# Minibinder variants against a TetR-type protein

The target is an HTH tetR-type domain-containing protein from Enterobacterales.

Target sequence: MVERDPQQGTSLTSTRARTRRLLIDTAMALFDGGAFPSVTEVAHAAQLSRATAYRYFPTQSALVSAIVTETLSPMRQWQPTEKESGARMEELIAFAFPKMLQHEGTLRAALHLSLTQWAQAQAPDALPVKEKLVRGNRKQLLQKVVEPLEKELPPALLNKVIYSLSLIYGSEIFLVMKDIWGCNDSELTEVAQWMAKAVINQARLEAGSTS

Starting binder sequence: STEEELKKRLAEVMEKFNKELDQVVEDYKKSGGAISEEEYEEALDEVVAKYKPELSQLYFRLYLN

Predicted structure:
Amino acid sequence: MVERDPQQGTSLTSTRARTRRLLIDTAMALFDGGAFPSVTEVAHAAQLSRATAYRYFPTQSALVSAIVTETLSPMRQWQPTEKESGARMEELIAFAFPKMLQHEGTLRAALHLSLTQWAQAQAPDALPVKEKLVRGNRKQLLQKVVEPLEKELPPALLNKVIYSLSLIYGSEIFLVMKDIWGCNDSELTEVAQWMAKAVINQARLEAGSTS
Amino acid sequence: STEEELKKRLAEVMEKFNKELDQVVEDYKKSGGAISEEEYEEALDEVVAKYKPELSQLYFRLYLN
């Protein structure tokens, strides 16, 4: 019989996982509450030393990356159940938007850092960050949505659909709909669904009238 | 792949960062008070500042793009 020693139930790896989880949970609560904490401020809120927090998250970017990865994890694992692209997009929005809106502060913090990174890249001697999306989570999701359209649309028109759906699917639409127009979550989601349907319908109309 | 290359680089940089961070912590603990708390915190800040540009860029490319 192989039985673990109960007095060694907490390993170094297990302790590190719990400490990392505490920092993530503390950070998510602060960012989703509208704060923009430093790593030091998160450490203080978690009742951990600065050195301990730095071990896991040396920068605010590292911390925001972890909480964004946590927020987006369900979407990364998402698979469509519908067979038609319009239905797949409706399904994706209905699944993802409530989860994204629940963590809107986290996603807004990520946009804030992205804009800062863009500004830093404009410096005369900055190294170019030309390579686009390495992770490609939005790309992968939208490729699953449009896969049935690959047989229906010529490549150029399919690309227009993908780019248009990319303008809809993301936290960027929250800024436009909420900050400019004052829409609530329901109105925002309804417009997103309407636009996605309109994009796909227009593409099919154009493909059907090509000759 | 580029993602695999970036993750490998991130792991390498994190290992170097953690080694230097651990050295600062150990020196402070072993100092028996010879290193002030202010000196210790400044040393932590120096290690963080050294690695911040590359770590920030790697995290953005991997997770915030």

All structures and outcomes here are computed predictions, not laboratory measurements.

## Helix 2 and the interface margins

The first variant puts K52W into the starting binder, the initial reference, and the predicted effect is strongly negative. Binder K52 rests against target loop residue T59, and so does the tryptophan, while binder N65 gains a hydrogen bond to the backbone of target L133. These contacts do not explain the drop, though a bulky ring may fit here less well than a flexible, charged chain.

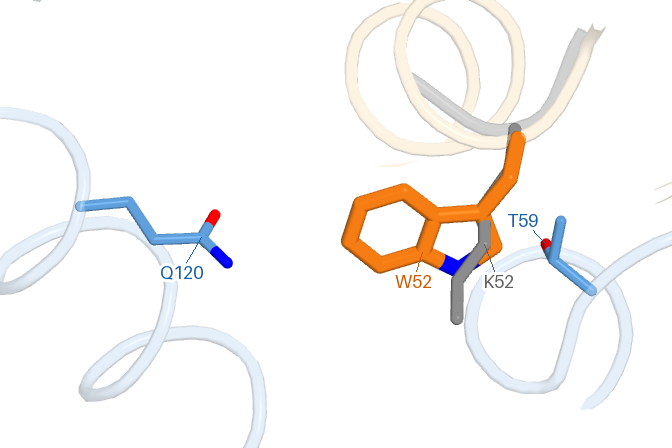
K52W beside target T59 and Q120, with the old side chain gray, the new one orange and target residues blue. The close-ups each come from a single predicted structure, whose polar contacts are dashed; only those that persist from model to model count as bonds in the text.

The mutation L62Y is expected to hurt. The leucine only grazes target R135, and the tyrosine makes similarly faint contact with target L133 and R135. Binder T2 and L6 gain packing against target L133, so the contacts offer no clear cause.

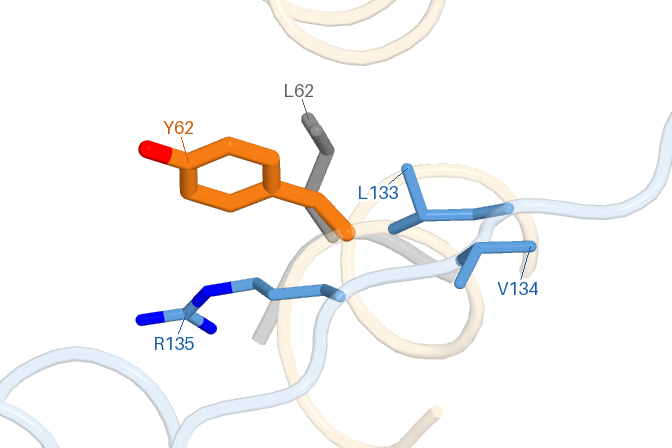
L62Y near target L133, V134 and R135.

For Y40I, the predicted effect is negative. Binder Y40 brushes target A51, whereas isoleucine has no lasting contact with the target. So little is lost at the interface that the ring may instead matter for supporting the binder's own helices.

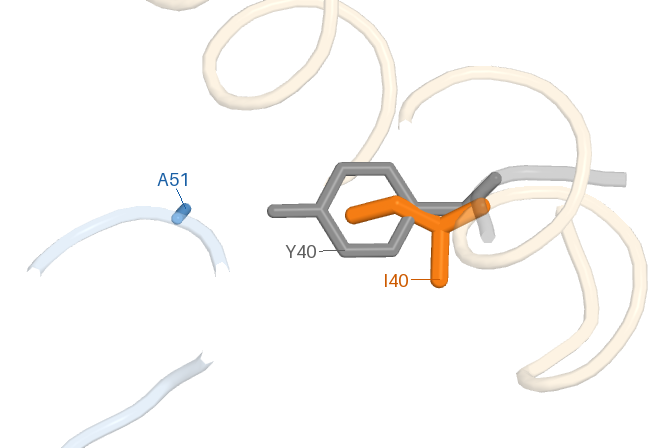
Y40I shown with target A51.

## Around target R55, P58 and S61

Together, M14F and N18W in helix 1 are expected to hurt. Phenylalanine keeps the methionine's contact with target P58 and also reaches target P6. Tryptophan turns a marginal contact with target R55 into a hydrogen bond to its backbone. The added bulk may cost more than these contacts return, but this variant cannot separate the mutations.

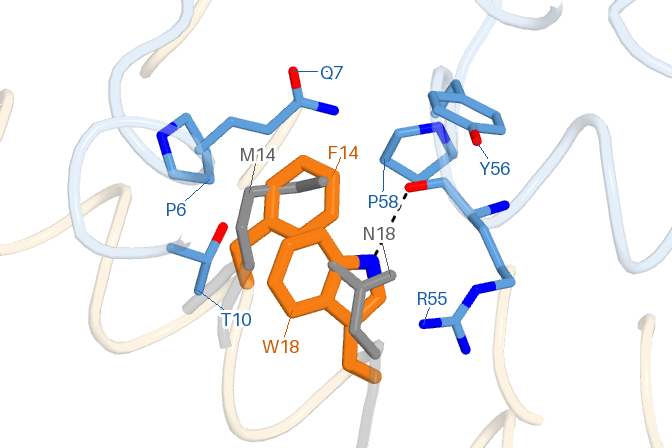
M14F and N18W among target residues including P6, R55 and P58.

Pairing L55W with F60L has a strongly negative predicted effect. In the reference, binder L55 lies against target P58, and binder F60 against target S114 and Q117. The variant cannot be placed reliably on the target, so its contacts are unknown. Tryptophan may crowd the proline, although either mutation could be responsible.

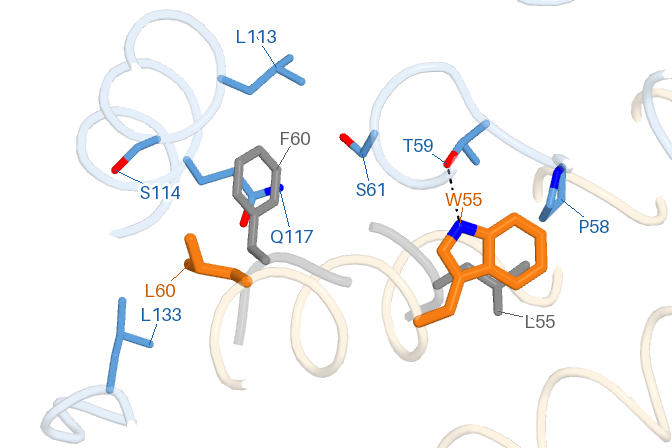
L55W and F60L with target residues including P58, S114 and Q117.

On its own, N18Y is expected to hurt. Where asparagine only skims target R55, tyrosine leans on it and hydrogen-bonds to its backbone. The added contact does not account for the result; possibly a small polar residue is easier to accommodate here.

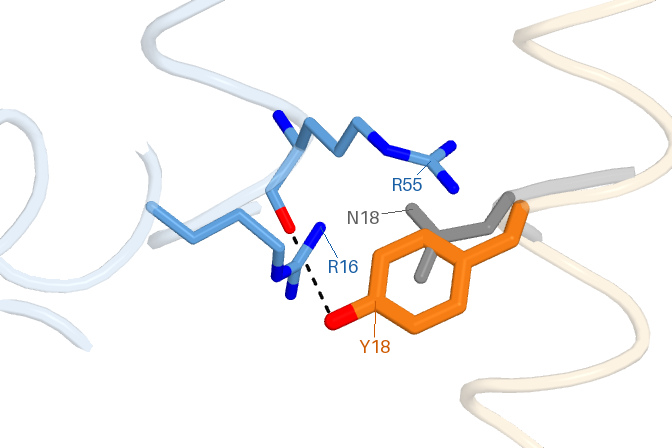
N18Y beside target R16 and R55.

The predicted effect of Y59S is negative. The binder's tyrosine covers S61, A62 and S65 on a target helix, while serine reaches only target S61. A broad ring probably suits the surface formed by these small side chains.

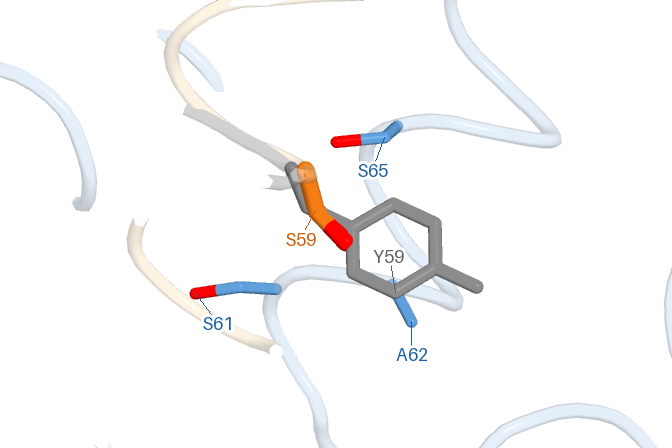
Y59S facing target S61, A62 and S65.

## The target helix bearing R50 and Y54

The variant combining E41N and V48A is expected to help. Binder position 41 trades its salt bridge with target R50 for simple packing, and alanine at 48 keeps the valine's contact with target Y54. Nearby, binder L44 gains packing against target R50 and Y54, and binder D45 gains a hydrogen bond to that tyrosine. The smaller alanine may let helix 2 settle closer, but neither mutation is tested alone. Both are carried forward in the new reference.

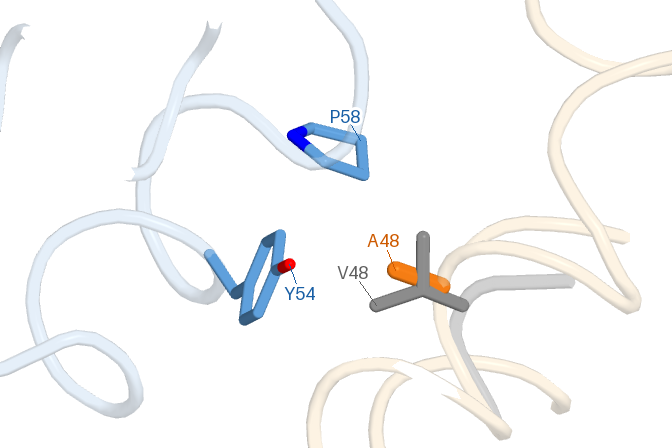
V48A beside target Y54 and P58.

## Target R55 and the surface facing the end of helix 2

Adding N18Q and L64S gives a negative predicted effect. Glutamine at 18 goes beyond the asparagine's light touch, packing against target R55 and hydrogen-bonding to its backbone. Serine at 64 gives up the leucine's contacts with target V64, S65, V68 and L113, and merely grazes target G136. Binder L44 also loses contact with target R50. Uncovering a largely hydrophobic patch is a plausible cause, though N18Q may contribute.

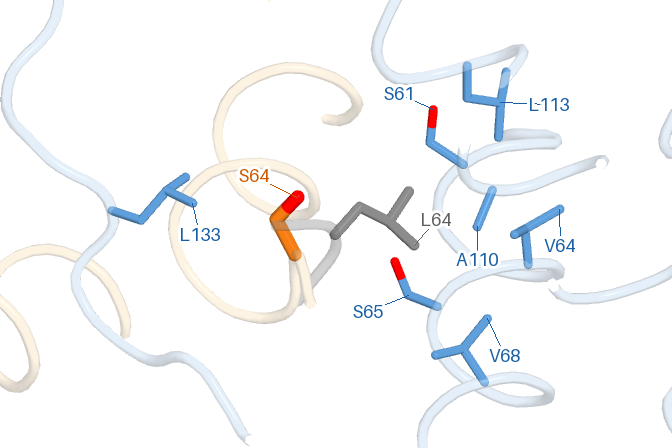
L64S with target residues including V64, S65, V68 and L113.

D22Q is expected to make little difference. The salt bridge from binder D22 to target R55 fades to a slight contact. Elsewhere, binder L6 gains packing with target L133, binder R61 hydrogen-bonds to the backbone of target E131, and binder E3 leaves target V134. The bridge may be worth little, or the gains may offset its loss. The reference keeps D22.

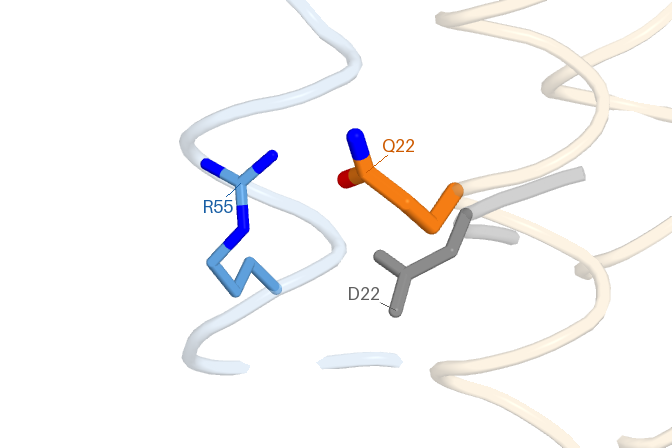
D22Q next to target R55.

With Y59Q, the predicted effect is negative. Glutamine touches target S61 and A62, as tyrosine does in the current reference. However, binder Y63 loses contact with target S65, and binder K7 comes close to the likewise positive target R135. A flexible polar chain may hold this region less well than a ring.

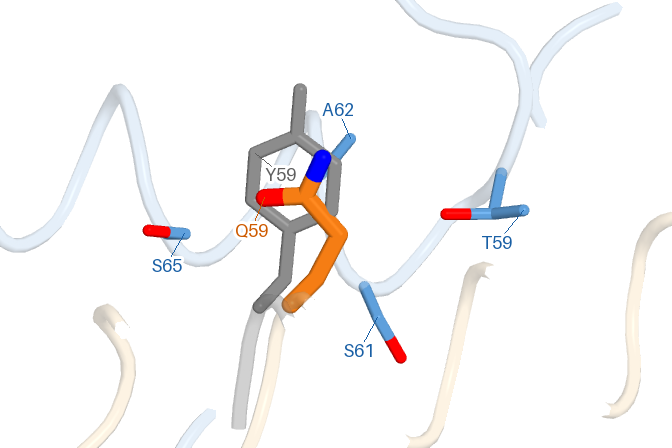
Y59Q with target T59, S61, A62 and S65.

Combining Q57L with Y59L is expected to hurt. Leucine at 57 packs against target V129, where glutamine only brushes target Q117 and V129. Leucine at 59 retains contact with target S61 and A62, and binder E3 gains a salt bridge to target R135. The contacts leave the decline unexplained, though it agrees with the other replacements of binder Y59.

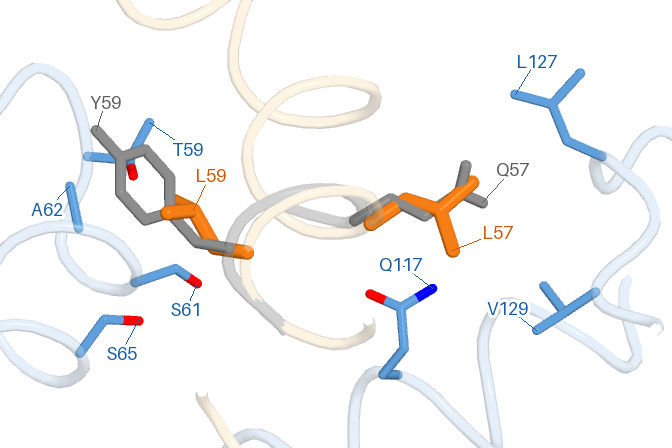
Q57L and Y59L among target residues including S61, A62, Q117 and V129.

A variant carrying F60A and L64Y has a negative predicted effect. Alanine at 60 keeps contact with target Q117 but loses S114. Tyrosine at 64 still meets target V64, S65 and L113 and adds a hydrogen bond to the backbone of target S61, but no longer packs against V68. Binder T2 gains a hydrogen bond to target E131, while binder E3 loses target V134. Reduced packing at either mutated site could outweigh the new bonds.

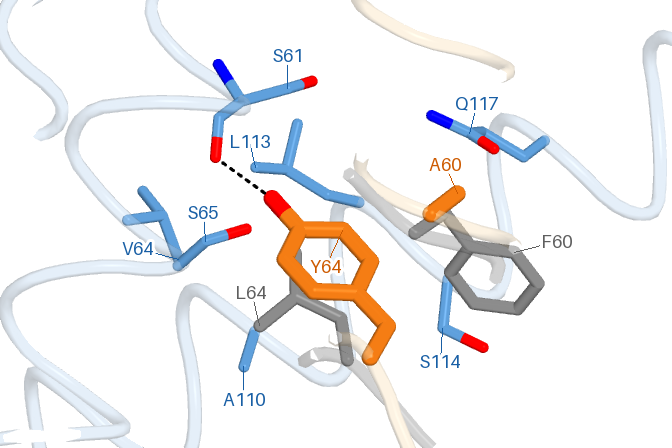
F60A and L64Y with target residues including S61, V64, L113, S114 and Q117.

## Target Q117 and the loop around L133

The predicted effect of T2E with F60Q is roughly neutral. Binder T2 has no persistent contact in the reference; glutamate reaches target K130 but also sits near the negative charge of target E131. Glutamine at 60 keeps target Q117, loses S114 and hydrogen-bonds to target S61. Binder E3 again loses target V134. A long polar residue may be able to stand in for the ring at 60, unless the mutations offset each other. Neither is kept.

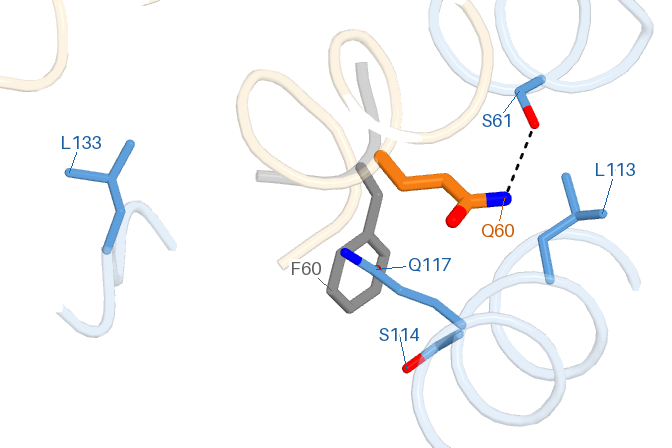
F60Q near target S61, S114 and Q117.

The charge reversal R61D is expected to help. Binder R61 makes only glancing contact with target V129, K132, L133 and V134, and aspartate just brushes L133. The larger changes are elsewhere: binder E3 shifts from target V134 to L133, binder L6 also packs against that leucine, and binder Q57 hydrogen-bonds to target Q117. A short acidic residue may suit a target loop carrying K132 and R135, letting it settle against helix 1. This variant becomes the reference.

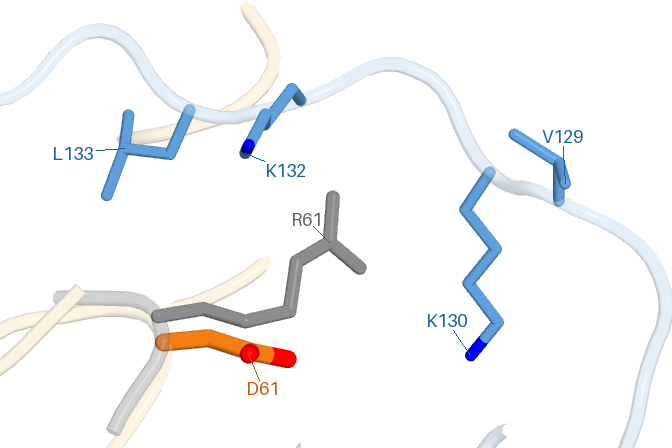
R61D beside target V129, K130, K132 and L133.

## The whole interface

The best design carries E41N, V48A and R61D. It is predicted to be far better than the start, and its interface is modelled with confidence.

Final binder sequence: STEEELKKRLAEVMEKFNKELDQVVEDYKKSGGAISEEEYNEALDEVAAKYKPELSQLYFDLYLN

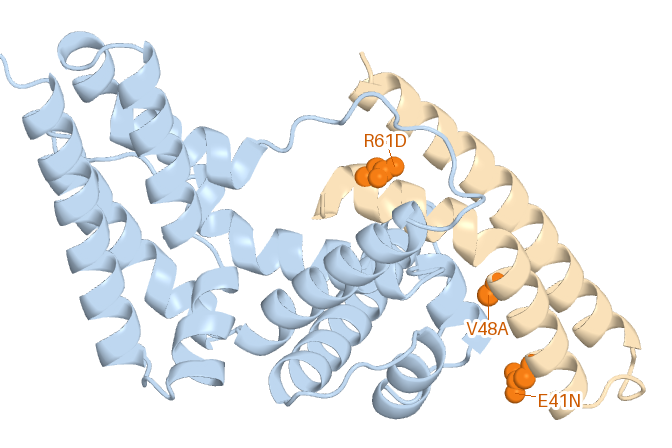
The final complex, with the target pale blue, the binder pale orange and side chains that differ from the start as orange spheres.

The predictions favor a binder that covers target Y54 and P58 with nonpolar side chains, here M14, F17, L21, L44, A48 and L55, although several of these are never varied. Small A48 and neutral N41 are favored as a pair, with binder D45 bonding to target R50 and Y54.

Farther along helix 2, they favor tyrosine at 59 over serine or glutamine against target S61 and A62. Leucine appears to suit position 64, against target V64 and V68, and position 60 may accept phenylalanine or glutamine beside target Q117, but both readings rest on paired mutations. Aspartate is preferred to arginine at 61, with the start of helix 1 lying against target L133. The salt bridge from binder D22 appears dispensable.

The predictions argue most strongly against tryptophan at 52 and the L55W and F60L pair. They also disfavor Y40I, L62Y and every variant that enlarges binder N18, even though each of those larger residues at 18 adds a hydrogen bond to the target.